The target is a bacterial DUF86 domain-containing protein: MPSRDWQLRVQDILQAAQDIEDFTADMTFEEFENNKMVVQSVFYNFVIIGEASNNIPDEIKMRDASIPWRIMGDMRNVMAHEYFQVSLRVVWQTVHRSLPPVITKLQDLIA

The starting nanobody, numbered sequentially rather than by an antibody scheme: QVQLVESGGGLVQPGGSLRLSCAASGFDFDDYIMNWVRQPPGKGLEWVSAIAVMLGITYYADSVEGRFTIIRDNDKKMVYLQMTSLKTEDTAVYYCARVPISYDPGSGNWGTPEGQGTQVTVSS

All structures and binding outcomes here are computational predictions, not assay results.

## Design 1

Would a binder with glutamate in place of Asp30 and serine in place of Thr58 be preferred over the starting design? No, predicted binding is about the same, so neither edit is kept. Glutamate preserves the salt bridge to target Arg97, suggesting that either acid serves here. Position 58 makes no steady target contact either way.

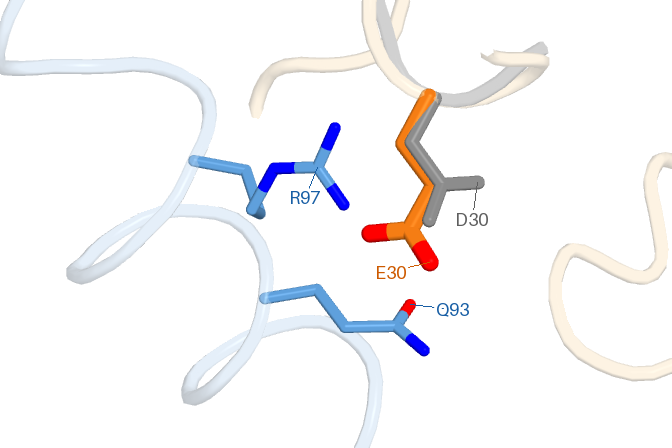
Glutamate (new, orange) in place of Asp30 (old, gray), with target Gln93 and Arg97 (blue). These views use one predicted model apiece and draw its polar contacts as dashes; the discussion ignores those that don't recur across predictions.

## Design 2

Is it true that binding suffers with threonine in place of both Ala52 and Ser102, tyrosine in place of Ile101 and phenylalanine in place of Gly106? Yes, predicted binding is far worse than the start's. Binder Ala52, Ile101 and Ser102 originally touch target Ile71, Ser98 and Ser66, respectively. The variant cannot be placed reliably, so its contacts identify no culprit.

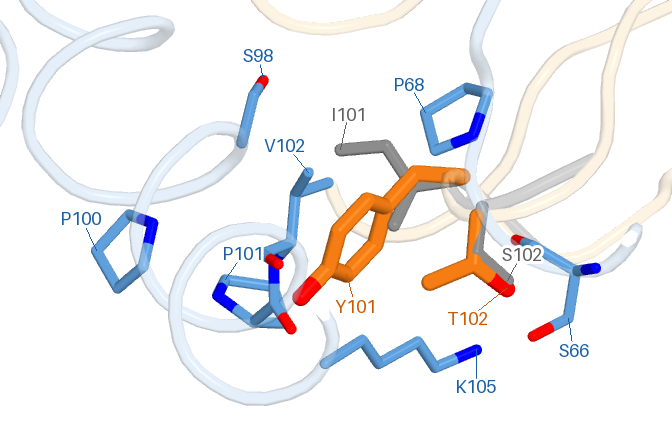
Tyrosine at 101 and threonine at 102, overlaid on the earlier pose near target Ser66 and Ser98.

## Design 3

With glutamate in place of Asp31 and tryptophan in place of Leu55, does binding match, exceed or fall short of the start's? It is predicted to fall far short. Binder Leu55 nestles among target Phe46, Met75, Met79, Val91 and Thr94. No convincing pose emerges now, perhaps because tryptophan overfills this hydrophobic pocket, though binder Asp31's salt bridge may also matter.

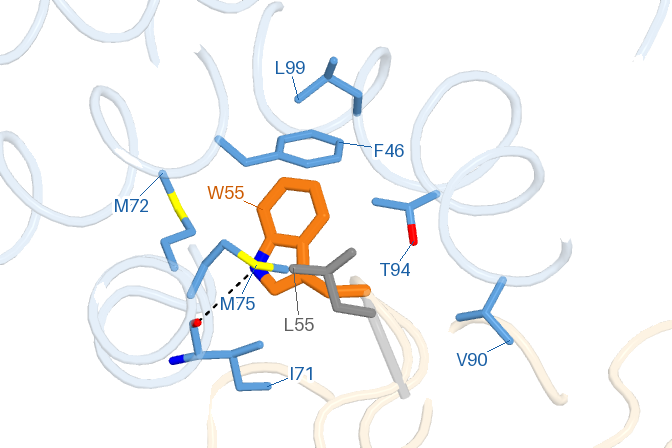
Tryptophan in place of Leu55, with target Phe46, Met75 and Thr94.

## Design 4

Would lysine in place of Asp30 and serine in place of Pro105 tighten or loosen the starting grip? They loosen the predicted grip greatly, leaving the pose uncertain. Lysine may repel target Arg97, while serine may sacrifice proline's nonpolar contact with target Ile71.

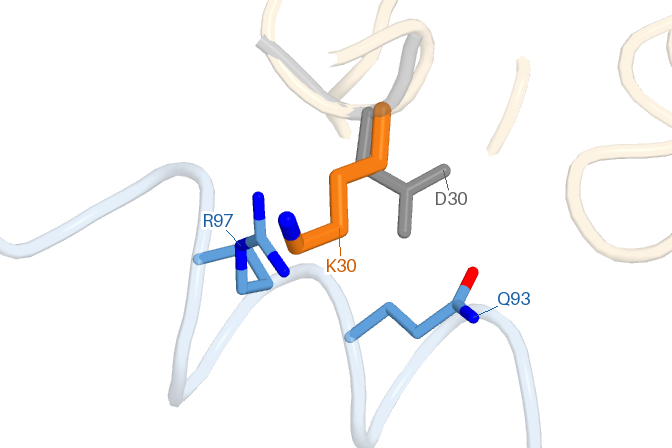
Lysine in place of Asp30, overlaid on the earlier pose near target Gln93 and Arg97.

## Design 5

Is the starting binder improved by aspartate in place of both Ile57 and Ser102? It appears not; modelled binding worsens sharply, with no dependable pose. Binder Ile57 lies against target Asp74, Met75 and Val78, where an acid would plausibly face both a like charge and a greasy surface. The second edit may contribute too.

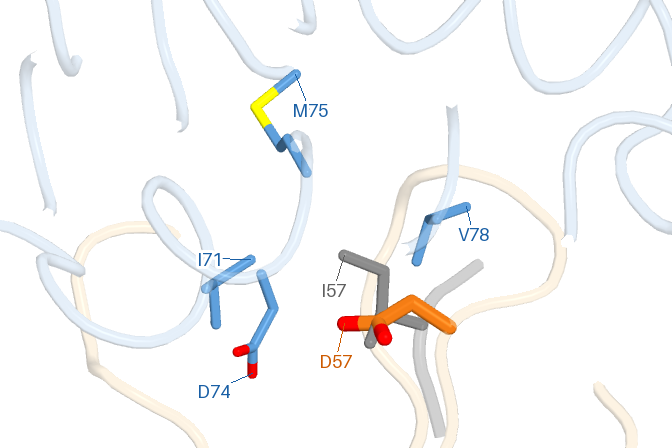
Aspartate in place of Ile57, overlaid on the earlier pose near target Asp74, Met75 and Val78.

## Design 6

Will threonine in place of Ala52, alone, let the starting binder engage more strongly? No, it is predicted to engage far less strongly. Alanine rests against target Ile71, whereas threonine finds no steady contact and the binder shifts. There seems to be little room for a branched side chain.

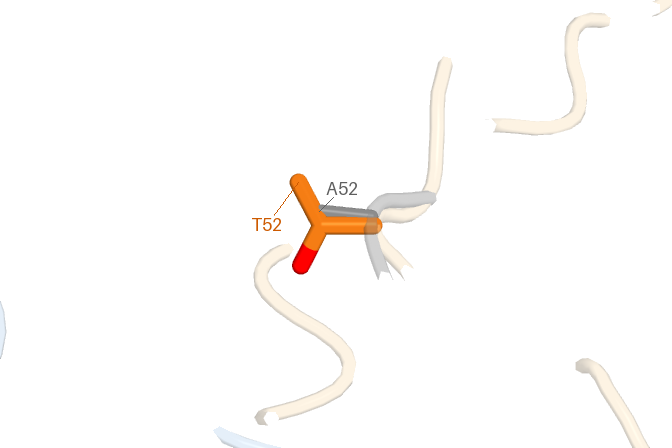
Threonine in place of Ala52, with the old binder overlaid on the new pose.

## Design 7

Would methionine in place of Ala52 and phenylalanine in place of Leu55 be preferred? No, the start is predicted to bind far better and remains the best design so far. The variant has no trustworthy pose. Both edits add bulk, probably crowding target Ile71 and the pocket around target Phe46.

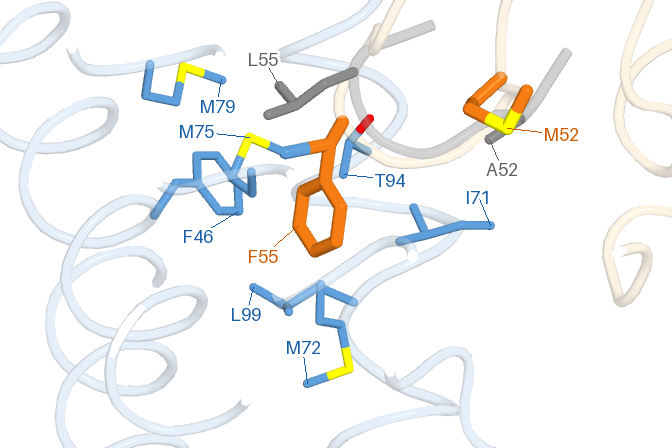
Phenylalanine at 55 and methionine at 52, with target Phe46, Ile71 and Met75.

## Design 8

Is it true that isoleucine in place of Pro105 weakens the starting binder? No, predicted binding improves, making this the best design so far. Proline's backbone hydrogen bond to target Arg70 goes, but isoleucine lies against both Arg70 and Ile71 of the target. That broader nonpolar contact may explain the gain, along with a new backbone hydrogen bond between binder Met54 and target Ser98.

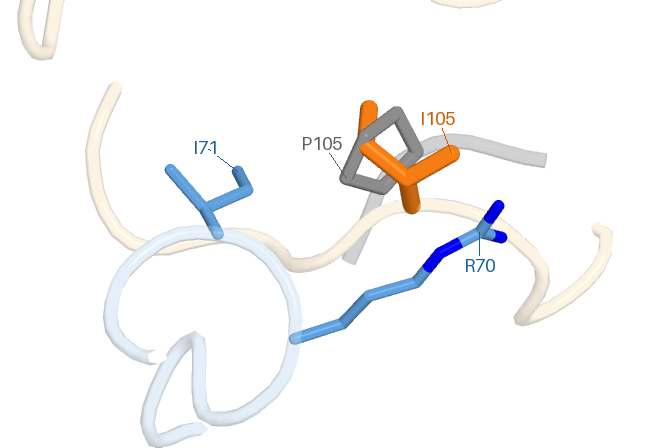
Isoleucine in place of Pro105, with target Arg70 and Ile71.

## Design 9

With methionine in place of Asp30, isoleucine in place of Leu55, arginine in place of Ile57 and glutamate in place of Tyr59, does binding match, exceed or trail design 8's? It is predicted to trail badly, with no reliable pose. Binder Tyr59 hydrogen-bonds to target Asp74, which glutamate could repel. The edits at 55 and 57 may also spoil packing around target Met75 and Val78.

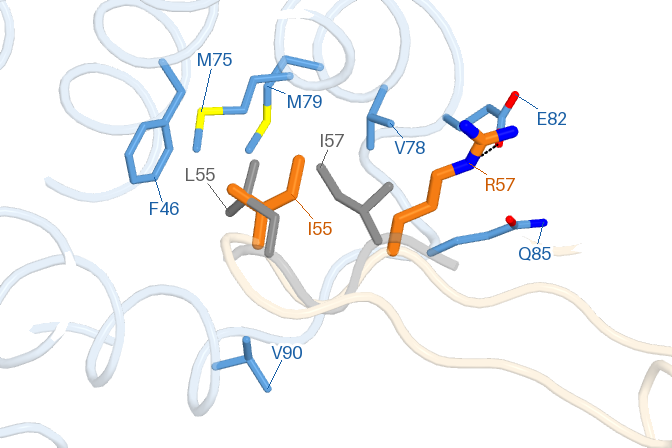
Isoleucine at 55 and arginine at 57, with target Met75, Val78 and Met79.

## Design 10

Would phenylalanine in place of Met54, methionine in place of Leu55 and tyrosine in place of both Ile57 and Asp104 tighten or loosen design 8's grip? The computed grip is much looser, and the pose is unresolved. Three side chains around target Met75 change shape together, and binder Asp104's hydrogen bonds to the target backbone at residues 69–71 are presumably disrupted.

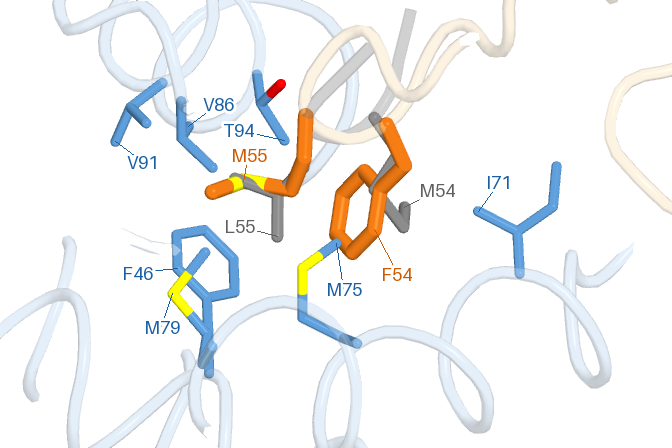
Methionine at 55 and phenylalanine at 54, with target Phe46, Ile71 and Met75.

## Design 11

Is design 8 improved by threonine in place of Val53? It appears not; predicted binding hardly changes, and the edit is dropped. Valine only grazes the target, while threonine hydrogen-bonds to target Ser98. Binder Met54 loses its own bond to that serine, so the changes may cancel.

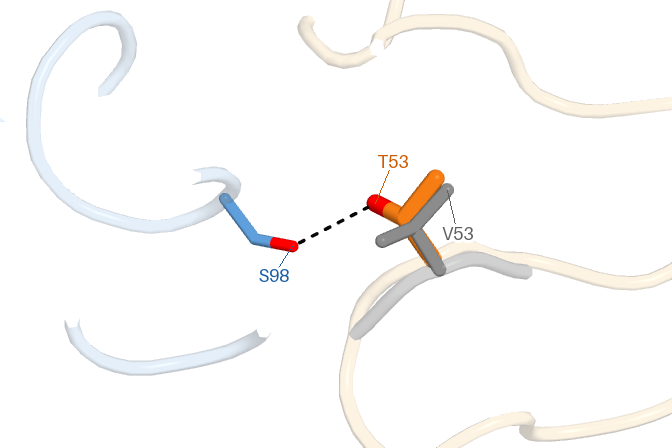
Threonine in place of Val53, with target Ser98.

## Design 12

Will threonine in place of Ser102 and aspartate in place of Ile105 let design 8 engage more strongly? No, it is predicted to engage less strongly. Position 102 trades a hydrogen bond to target Lys105 for packing against that lysine and target Pro101. Aspartate loses isoleucine's contacts with target Arg70 and Ile71, suggesting that this spot favors nonpolar surface despite the nearby positive charge.

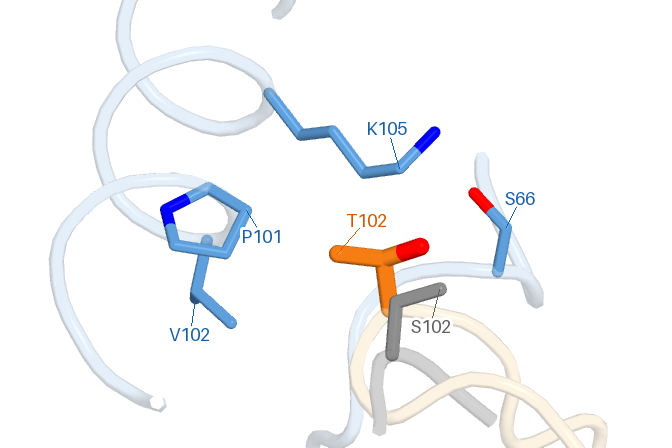
Threonine in place of Ser102, with target Ser66, Pro101 and Lys105.

## Design 13

Would a binder with arginine in place of Tyr59 and glutamate in place of Ile101 be preferred over design 8? Yes, it is predicted to bind better and becomes the best design so far. Arginine exchanges tyrosine's packing and hydrogen bond for a salt bridge with target Asp74. Position 101 moves from target Arg97 and Ser98 to target Pro68, and that Arg97 now pairs with binder Asp30 and Asp75 instead of Asp28 and Asp31. Either edit could drive the gain.

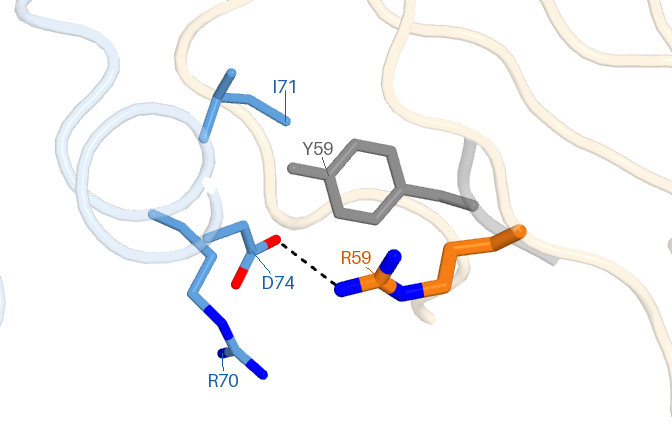
Arginine in place of Tyr59, with target Arg70, Ile71 and Asp74.

## Design 14

Is it true that design 13 binds less well with glutamate in place of Asp30, leucine in place of Ile33, tyrosine in place of Leu55 and threonine in place of Gly56? Yes, modelled binding is far worse, and no credible pose remains. Tyrosine's large, polar-tipped ring probably fits leucine's pocket poorly, although four simultaneous edits leave the cause open.

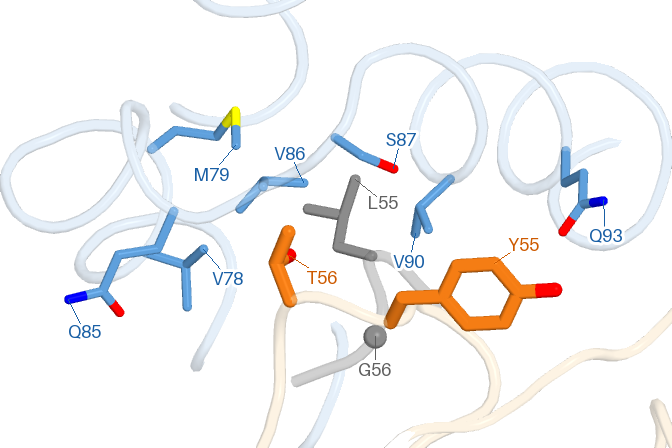
Tyrosine at 55 and threonine at 56, overlaid on the earlier pose near target Met79 and Val90.

## Design 15

With isoleucine in place of Met54, tyrosine in place of Arg59, proline in place of Ile105 and leucine in place of Gly106, does binding match, exceed or fall short of design 13's? It is predicted to exceed it, so all four edits enter the best design so far.

Binder Ile54 keeps methionine's contacts with target Ile71 and Met75, adds Pro68, and leaves Thr94, Ser98 and Leu99. Binder Tyr59 again hydrogen-bonds to target Asp74 and joins binder Ile33 and Pro105 against target Ile71, while binder Leu106 merely brushes target Arg70. Enclosing that target isoleucine more fully may help, but no edit earns the credit alone.

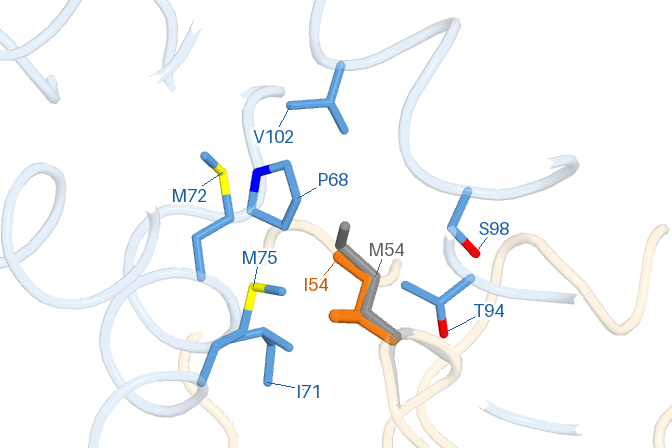
Isoleucine in place of Met54, with target Pro68, Ile71 and Met75.

## Design 16

Would glutamate in place of Asp30 and tryptophan in place of Tyr59 tighten or loosen design 15's grip? They loosen the predicted grip greatly. Glutamate retains the salt bridge to target Arg97, and tryptophan the hydrogen bond to target Asp74. Binder Ile54 loses target Met75 and binder Asp75 loses its salt bridge, but other contacts form, so the contacts do not readily explain so large a drop.

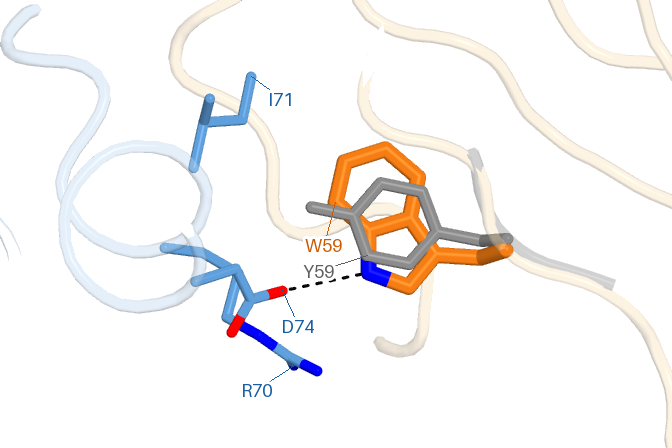
Tryptophan in place of Tyr59, with target Arg70, Ile71 and Asp74.

## Design 17

Is design 15 improved by valine in place of Ile33 and glutamine in place of Leu55? It appears not; computed binding is far worse, with no clear pose. Burying a polar amide in leucine's hydrophobic pocket is probably costly, and the shorter valine may fail to reach target Ile71.

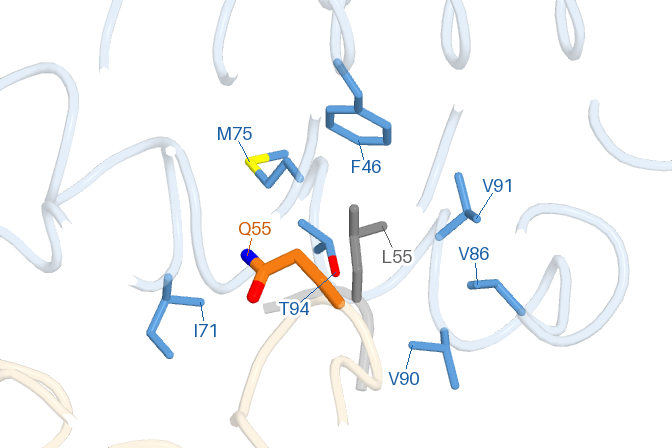
Glutamine in place of Leu55, overlaid on the earlier pose near target Phe46, Met75 and Val91.

## What the target wants

The best overall is design 15, predicted to bind far better than the start, with a confidently modelled interface: QVQLVESGGGLVQPGGSLRLSCAASGFDFDDYIMNWVRQPPGKGLEWVSAIAVILGITYYADSVEGRFTIIRDNDKKMVYLQMTSLKTEDTAVYYCARVPESYDPLSGNWGTPEGQGTQVTVSS

Its net edits are isoleucine in place of Met54, glutamate in place of Ile101 and leucine in place of Gly106.

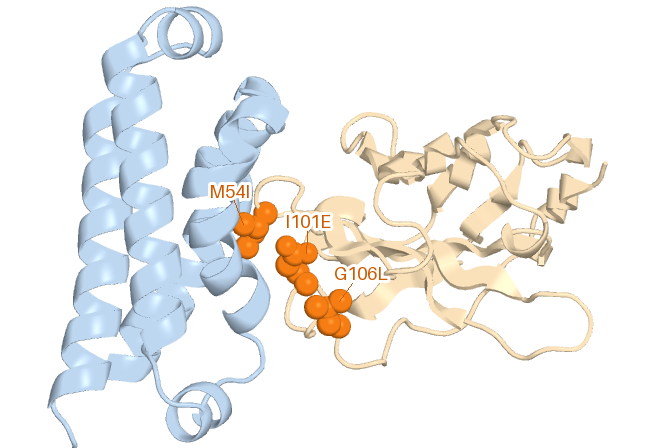
The final complex, with the target pale blue, the binder pale orange and side chains that differ from the start as orange spheres.

The predictions favor a closely fitted hydrophobic core. Binder Leu55 fills the pocket of target Phe46, Met75, Met79, Val91 and Thr94, flanked by isoleucines at binder positions 54 and 57. Target Ile71 is covered by binder Ile33, a small Ala52 and a nonpolar proline or isoleucine at 105.

Around that core, they favor complementary polar partners: acids at binder positions 30 and 75 for target Arg97, aspartate at 104 for target Arg70, and tyrosine or arginine at 59 for target Asp74.

They argue against enlarging binder Ala52 or replacing Leu55, although every replacement of that leucine comes with other edits. Likewise on the evidence of combined edits, they disfavor a binder with a charge at 57, lysine at 30, glutamate or tryptophan at 59, or a small polar residue at 105.